# Designing an antibody Fv against a DUF448 domain-containing protein

The target is a DUF448 domain-containing protein from the Terrabacteria group, possibly a single domain of it: MKPRKVPQRTCVGCRQVRAKRELVRVVRTPDGQVTVDTTGKLAGRGAYVCPDPNCLELAWKGRRLERALQHPVPDEVRQRLAEMLAAPAP

The starting antibody Fv has these heavy and light chains: VH: QVQLVQSGAEVKKPGSSVKVSCKASGYTDGLFIYSWVRQAPGQGLEWMGRILTNYGTTNYAQKFQGRVTITADKSTSTAYMELSSLRSEDTAVYYCARRDFGPFGEQDSFYWGQGTTVTVSS VL: QSVLTQPPSASGTPGQRVTISCSGSSSNIGKGYVNWYQQLPGTAPKLLIYDNNIRPRGVPDRFSGSKSGTSASLAISGLQSEDEADYYCAAADSKENIAVFGGGIKLTVL

Co-folded model of the target and the binder:
């Protein structure tokens, strides 16, 4: 028996389809800010990337987050994503 | 205020396994990293590995690859570290630490458990 | 043994400024963020500085962090007797996608 349907999204880095809960969401909020959605609850247009530094690099090099959000992505957002996906010091 | 409480001290024989728990009091929404750091008697801090919650992504130091398993159970707010094939050199205090990634515009929060002494002796 | 190198000890007198160093490589300190910890005997480490220079709430402003190239520094101004402790640096290392610690430095307040 297949499990119940789960929402799916495409990683903008590797272009693979995954369950939404497996992806990191970057959001353009209604007030025009771009941020990492650490709660999963922020309103706005989302773009999704695998929690994998290689996928982040692919998405960044191709400006794929910017295209998906139709907005520039501040460097501090990129740096935060990179830190989350690496193994930062505790 | 979040507090990390670790399981009690353990005495183990070589070749066995240990599983240390780290329960968070209090709960916050968001992404957490649980890290495990150990400290042998008279020695410095040694990073073992981490898990990024919600996604389950793990990274382990090469020294522990194949012997360590880090897991987290969101329903109980508890992280676990299991170390197998124990040797006397694994005698140490094992710490859990958690980094909570703050919402937009806020600082991150960092917490450390009290440590769990694991003694491996024949 | 430690991927990040710290001198084994340092000392200072009350009221002085002390700088504690941490040396790494391009794959860790050079690309990453450095955290600093204070450890008193018999206790868990306490975070003093994260992401190179951010001071968490509750840490006195006499502690500051900086980074240049592949080296990082923790500065302690207005040295006090309670600052006598072990100090560790840590950073992510992109080569193996792990975090690494320095060997620690024992600070003595004379």

Numbering runs sequentially along each chain. Binder residues are labelled heavy or light, and all others belong to the target. All structures and binding effects here are computed predictions, not measurements.

At the start, the target's tail, Ala87 to Pro90, lies between the two antibody chains, with Pro90 among aromatic side chains. Heavy CDR3 meets the helix carrying Arg80, Glu83 and Met84. Heavy CDR1 reaches the loop around Thr38, while heavy CDR2 covers Arg21 to Val24 and Pro51.

## Light Asn97 to Val and Ile98 to Asn

This variant scores below the starting design. Both original residues only graze Ala87, and light Val97 makes no lasting contact. Packing on Ala87 grows elsewhere, but heavy Arg50 loses its hydrogen bond to Ala86 and light Tyr33 leaves Glu83, which may explain the drop.

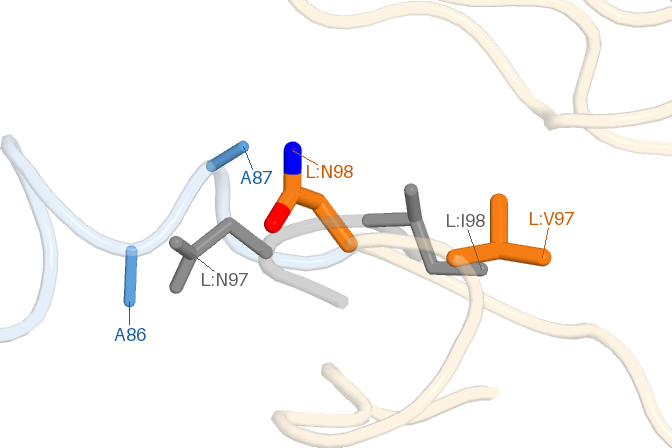
Light Asn97 to Val and Ile98 to Asn, with old side chains gray, new ones orange, and target Ala86 and Ala87 blue. Dashes in these pictures mark polar contacts in a single prediction; the text counts only contacts that most of the models share.

## Heavy Ser35 to Val, Tyr55 to Ile, Ala97 to Trp and Phe101 to Ala

Computed binding goes down sharply, and the binder cannot be placed reliably. The changes remove aromatic rings from the Val24 patch and the Arg80 helix while adding bulk near Pro90. Either lost packing or crowding could be responsible.

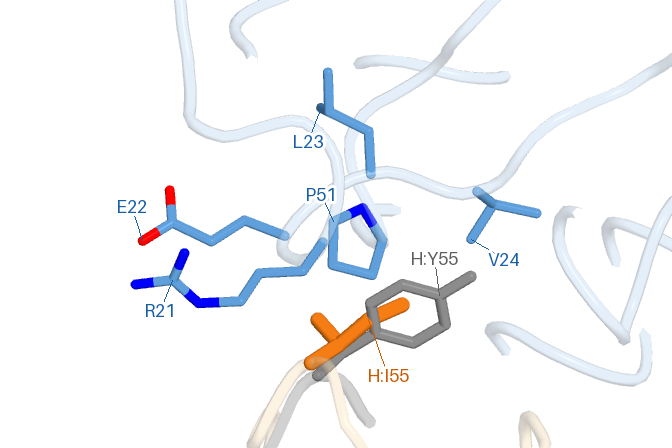
Heavy Tyr55 to Ile, beside target Arg21 to Val24 and Pro51.

## Heavy Arg99 to Trp and Phe104 to His

The predicted effect is strongly negative. Heavy Arg99 originally pairs with Glu83, despite the like charge of nearby Arg80, while heavy Phe104 hardly reaches the target. Tryptophan may suit this charged spot badly, but there is no trustworthy pose to inspect.

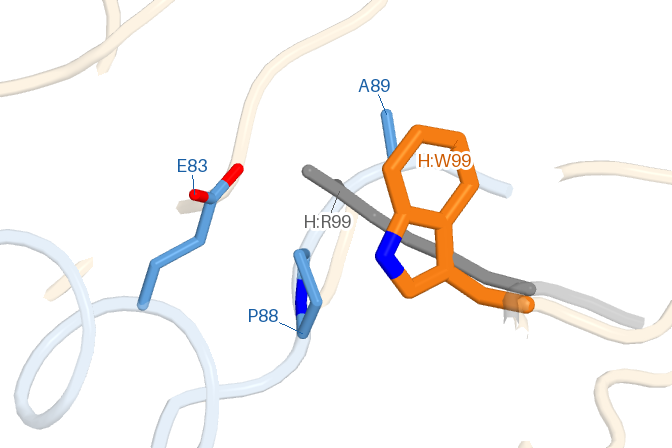
Heavy Arg99 to Trp, overlaid on the earlier pose near target Glu83, Pro88 and Ala89.

## Heavy Phe101 to Tyr and Pro103 to His

This pair is predicted to stabilize the complex and becomes the running best. Heavy Tyr101 keeps the packing on Arg80 and Met84 and adds Thr38. Where proline has no steady contact, heavy His103 packs against Thr35 and Leu42 and hydrogen-bonds to Val36 and Thr38. Its polar ring seems well matched to these backbone and hydroxyl groups, although the two changes share the credit.

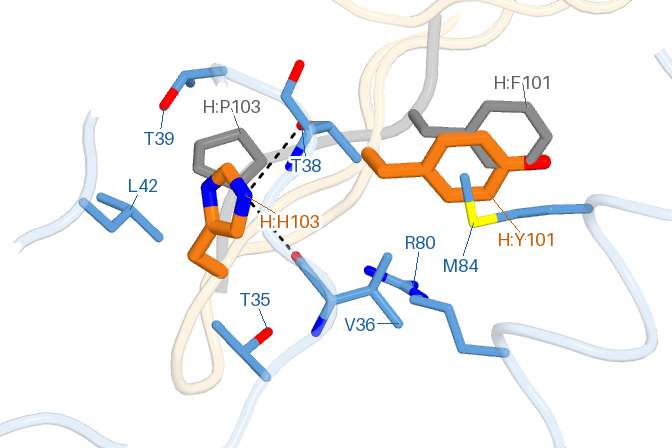
Heavy Phe101 to Tyr and Pro103 to His, with target Thr35, Val36, Thr38, Leu42, Arg80 and Met84.

## Heavy Tyr55 to Trp, His103 to Leu and Phe110 to Met; light Ala99 to Lys

The variant scores far below the running best. Heavy Leu103 cannot make histidine's side-chain hydrogen bonds and retains only Leu42, while heavy Met110 gives up Pro90. Heavy Trp55 stays on its patch, and light Lys99 finds no partner. The pose shifts, plausibly because both loop and tail lose support.

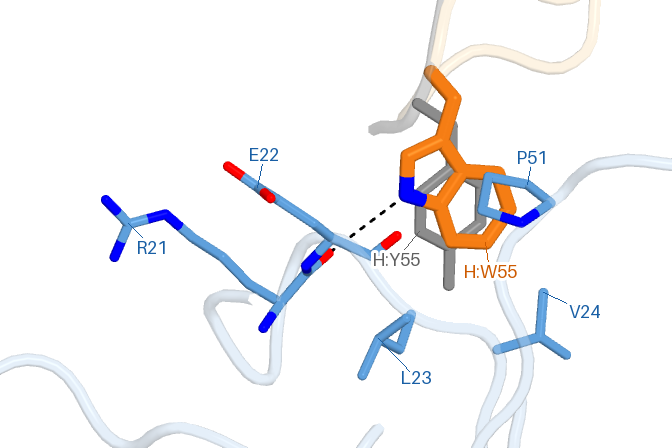
Heavy Tyr55 to Trp, beside target Arg21 to Val24 and Pro51.

## Heavy Ile33 to Leu, Tyr101 to Trp and Asp108 to Gln; light Ala92 to Tyr

This is a much poorer predicted binder. Neutral heavy Gln108 forfeits the salt bridge to Arg80, heavy Leu33 loses Met84, and heavy Trp101 trades Thr38 for Glu83. New packing by light Tyr92 on Ala86 and Ala87 apparently cannot compensate.

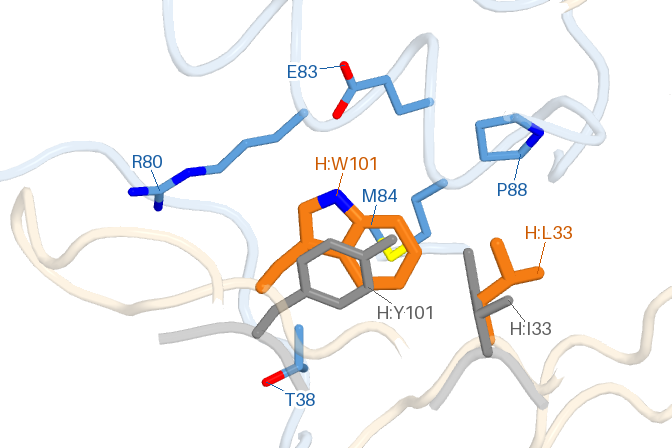
Heavy Tyr101 to Trp and Ile33 to Leu, with target Thr38, Arg80, Glu83, Met84 and Pro88.

## Heavy Asp29 to Leu and Arg99 to Tyr

These changes are predicted to destabilize the complex greatly, and no dependable pose emerges. Each removes a charged partner, heavy Asp29 for Lys41 and heavy Arg99 for Glu83, though their separate costs are unknown.

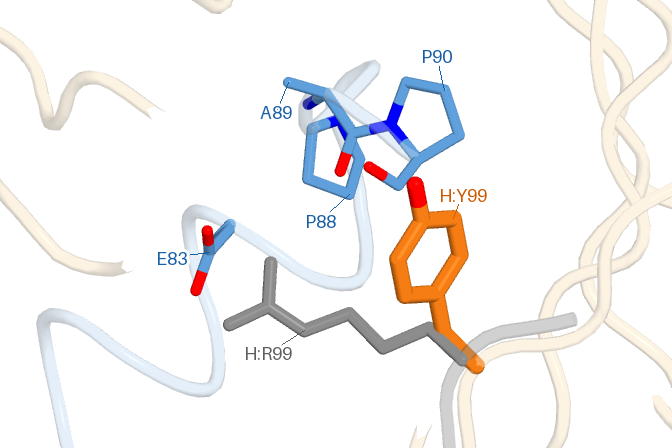
Heavy Arg99 to Tyr, overlaid on the earlier pose near target Glu83 and Pro88 to Pro90.

## Heavy Ser35 to Phe, Arg99 to Tyr, Phe104 to Asn and Asp108 to Gln

Computed binding falls steeply, again leaving the pose uncertain. The charges facing Arg80 and Glu83 disappear, as does the ring that now rests on Thr29, Gln33, Thr35 and Leu42 in the running best. Heavy Phe35 may also crowd Pro90.

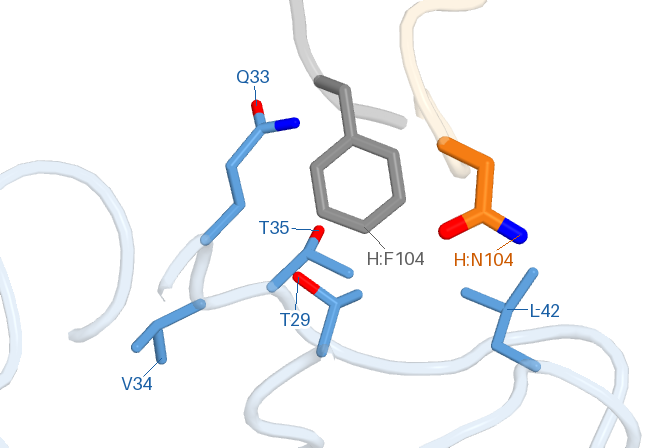
Heavy Phe104 to Asn, overlaid on the earlier pose near target Thr29, Gln33, Thr35 and Leu42.

## Heavy Gly30 to Arg and Phe110 to Tyr

The predicted effect is positive, and both changes carry forward. Heavy Arg30 reaches Thr39, where glycine merely brushes Thr38, and heavy Tyr110 keeps a ring against Pro90. New hydrogen bonds from heavy Asn59 to Ala86 and heavy Tyr101 to Thr38 may contribute. Heavy Arg99 loses its salt bridge to Glu83, so that bridge alone is unlikely to explain the earlier results at this position.

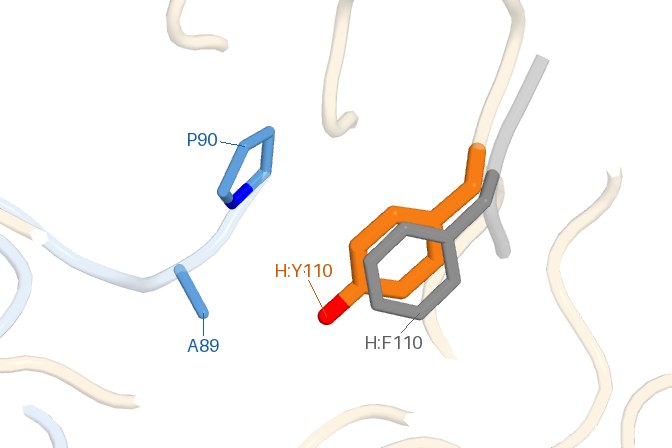
Heavy Phe110 to Tyr, beside target Ala89 and Pro90.

## Heavy Tyr55 to Phe and Phe104 to Leu; light Tyr33 to Phe and Asn97 to Lys

Computed binding goes up, making this the running best. Heavy Phe55 keeps its packing without the hydrogen bond to Leu23, and heavy Leu104 adds Thr29 and Leu42. Light Phe33 exchanges a hydrogen bond to Glu76 for broader packing along the helix, while light Lys97 extends to Pro53. Light Asp51 also gains a salt bridge with Arg80. Together, these gains seem to outweigh the lost hydrogen bonds.

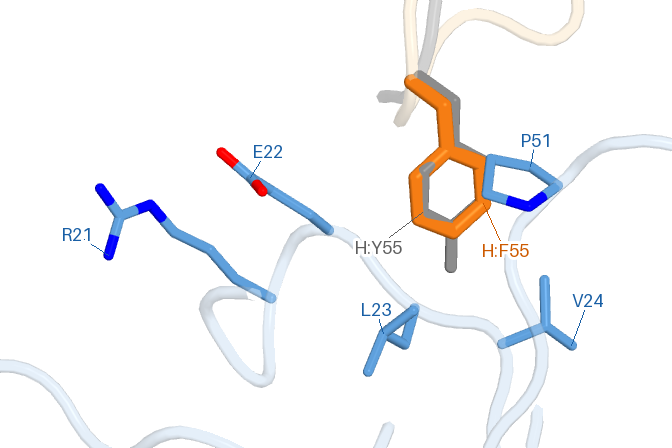
Heavy Tyr55 to Phe, beside target Arg21 to Val24 and Pro51.

## Heavy Arg50 to Lys, Thr57 to Val and Tyr110 to Gly; light Phe33 to Ile

The result is a poorer predicted binder. Heavy Gly110 has no side chain to offer Pro90, and light Ile33 keeps only Gln79 on the helix. Heavy Lys50 bonds to the backbone of Met84 instead of Leu85 and Ala86, while heavy Val57 still touches Pro51. The missing rings are a plausible cause.

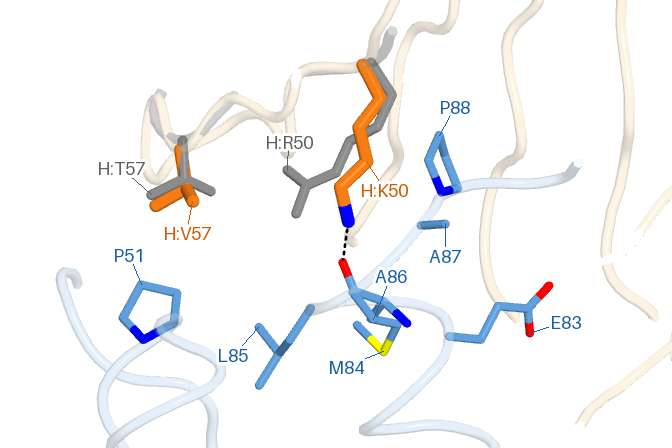
Heavy Arg50 to Lys and Thr57 to Val, with target Pro51 and Glu83 to Pro88.

## Heavy Arg30 to His, Leu31 to Tyr, Leu52 to Phe and Gly102 to Ser

Computed binding is essentially unchanged, so the running best stays. All four positions keep their contacts, with heavy His30 adding a hydrogen bond to Thr38 and heavy Tyr31 reaching Val24. Losses elsewhere, including the bridge from light Asp51 to Arg80, may cancel the gains.

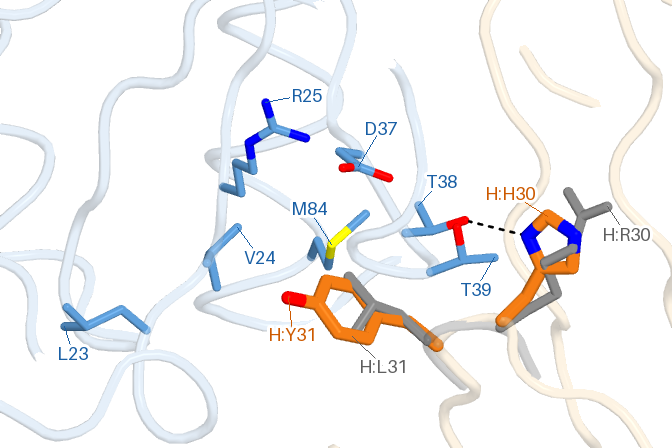
Heavy Leu31 to Tyr and Arg30 to His, with target Val24, Thr38, Thr39 and Met84.

## Heavy Leu31 to Gly and Tyr101 to Trp

This pair scores far below the running best. Both positions lose their backbone hydrogen bonds with Thr38. Heavy Gly31 also gives up Met84, as do heavy Ile33 and Leu52, and heavy Trp101 leaves Arg80. The hydrophobic cluster around Met84 appears to loosen.

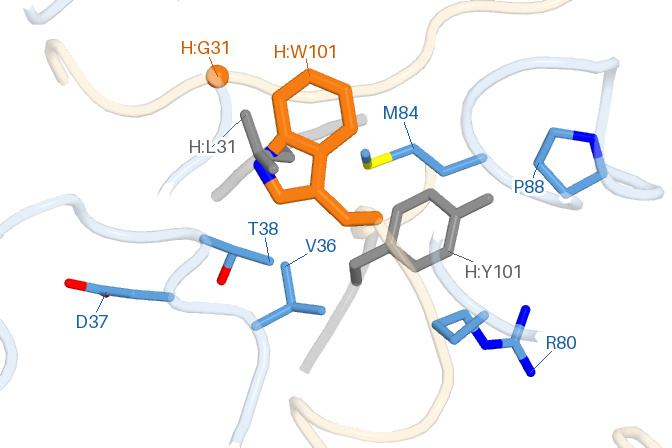
Heavy Tyr101 to Trp and Leu31 to Gly, with target Thr38, Arg80 and Met84.

## Heavy Arg30 to Asn; light Asn35 to Gly

A large destabilization is predicted. Light Gly35 loses the packing on Ala89 and the hydrogen bond to the Pro90 backbone. The shorter heavy Asn30 scarcely reaches Thr39, and heavy His103 loses contacts with Thr38, so both tail and loop may be held less well.

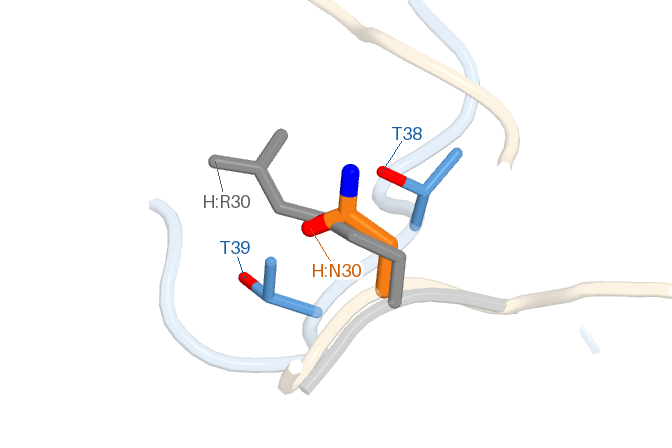
Heavy Arg30 to Asn, beside target Thr38 and Thr39.

## Heavy Gly102 to His; light Ala90 to Ile

Computed binding goes down a long way, which the local contacts do not explain: heavy His102 keeps the backbone bond to Arg80, and light Ile90 gains packing on Ala89 and Pro90. The extra bulk may act indirectly, since heavy Leu31 and Leu52 both leave Met84.

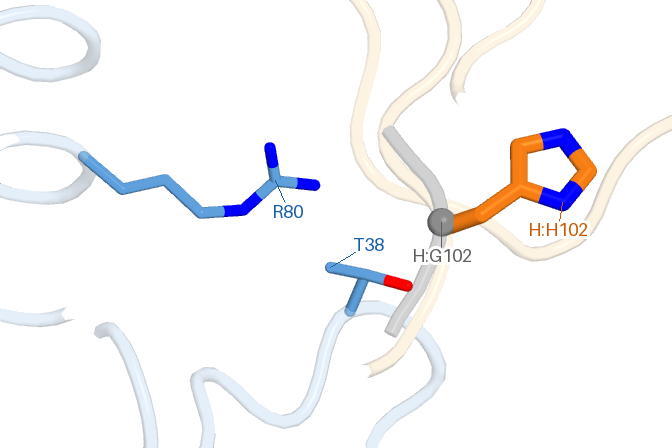
Heavy Gly102 to His, beside target Thr38 and Arg80.

## Heavy Arg50 to Ile and Tyr101 to Phe

Here the predicted effect is negative. Heavy Ile50 cannot donate arginine's hydrogen bonds to the Leu85 and Ala86 backbone. Heavy Phe101 swaps Arg80 for Pro88, and neighbouring packing on Met84 thins. Either change could be responsible.

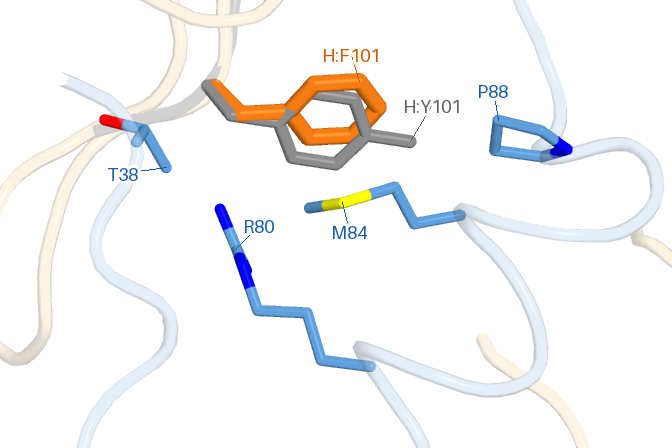
Heavy Tyr101 to Phe, with target Thr38, Arg80, Met84 and Pro88.

## Heavy Tyr110 to Phe; light Phe33 to Tyr

These reversions score about level with the running best and are not kept. Heavy Phe110 still rests on Pro90. Light Tyr33 covers less of the helix and light Asp51 loses Arg80, but light Lys31 gains a backbone bond to Gln79. Either ring seems acceptable at these positions.

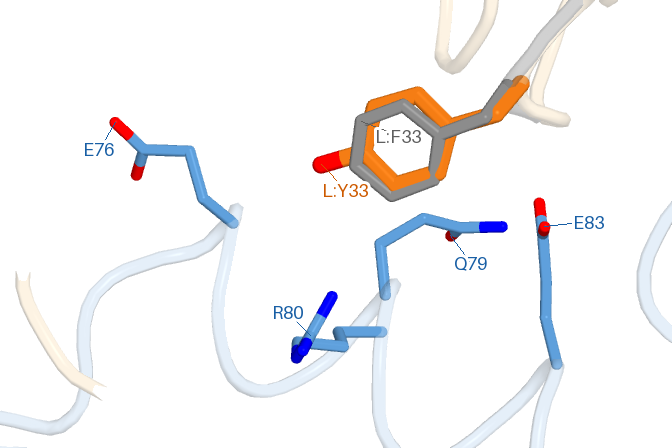
Light Phe33 to Tyr, beside target Glu76, Gln79, Arg80 and Glu83.

## Heavy Arg30 to Tyr and Phe55 to Tyr

The variant is predicted to destabilize the complex. Heavy Tyr30 keeps Thr39 and heavy Tyr55 restores the hydrogen bond to Leu23, so the cost may lie elsewhere: light Phe33 leaves Glu76, and light Asp51 loses its salt bridge.

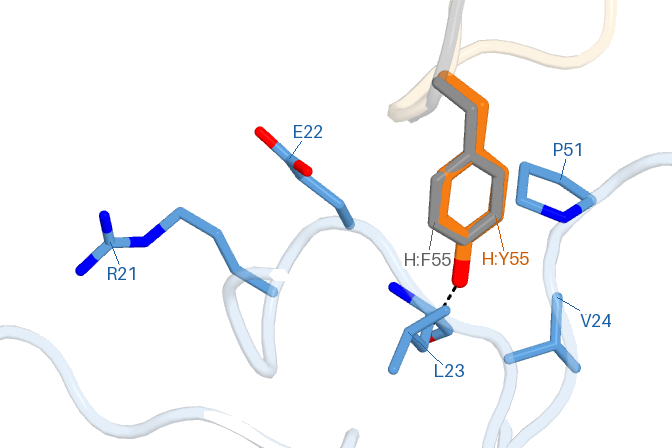
Heavy Phe55 to Tyr, beside target Arg21 to Val24 and Pro51.

## The final design

The overall best carries heavy Arg30, Phe55, Tyr101, His103, Leu104 and Tyr110 with light Phe33 and Lys97. It is a far better predicted binder than the start, and its interface is modelled with confidence.

Its sequences are: VH: QVQLVQSGAEVKKPGSSVKVSCKASGYTDRLFIYSWVRQAPGQGLEWMGRILTNFGTTNYAQKFQGRVTITADKSTSTAYMELSSLRSEDTAVYYCARRDYGHLGEQDSYYWGQGTTVTVSS VL: QSVLTQPPSASGTPGQRVTISCSGSSSNIGKGFVNWYQQLPGTAPKLLIYDNNIRPRGVPDRFSGSKSGTSASLAISGLQSEDEADYYCAAADSKEKIAVFGGGIKLTVL

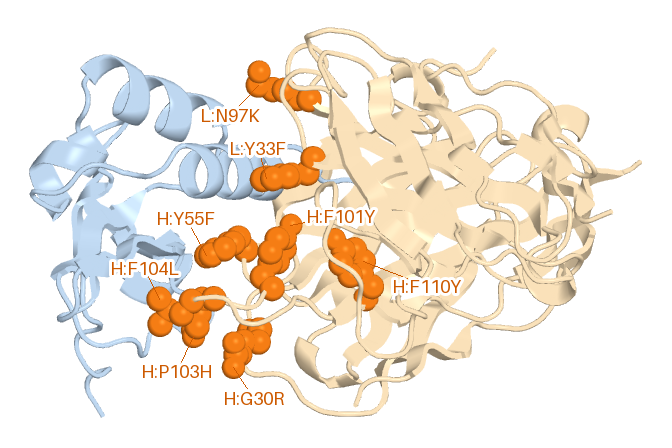
The final complex, with the target pale blue, the binder pale orange and side chains that differ from the start as orange spheres.

## What this target wants from a binder

Because every variant combines changes, preferences at single positions are inferences. Around the target's tail, the predictions favor an aromatic pocket for Pro90, built from heavy Trp47, Phe or Tyr at heavy 110, and light Tyr37 and Phe101. They also favor hydrogen-bond donors for the nearby backbone, notably heavy Arg50 and light Asn35.

Along the helix, they favor hydrophobic side chains at heavy 31, 33 and 52 around Met84, heavy Tyr101 spanning to Thr38, acidic heavy Asp108 facing Arg80, and an aromatic ring at light 33. The stretch from Thr35 to Leu42 suits heavy His103 with a hydrophobic neighbour at heavy 104. On the Val24 patch, heavy Phe55 appears sufficient without a hydroxyl.

The predictions disfavor variants that put aromatics at heavy 99, tryptophan at heavy 101, or larger residues at heavy 35, and those that cut heavy 31, heavy 110 or light 35 down to glycine. Heavy 102 seems best kept small. An added contact is worth pursuing mainly when the existing hold on loop, helix and tail survives it.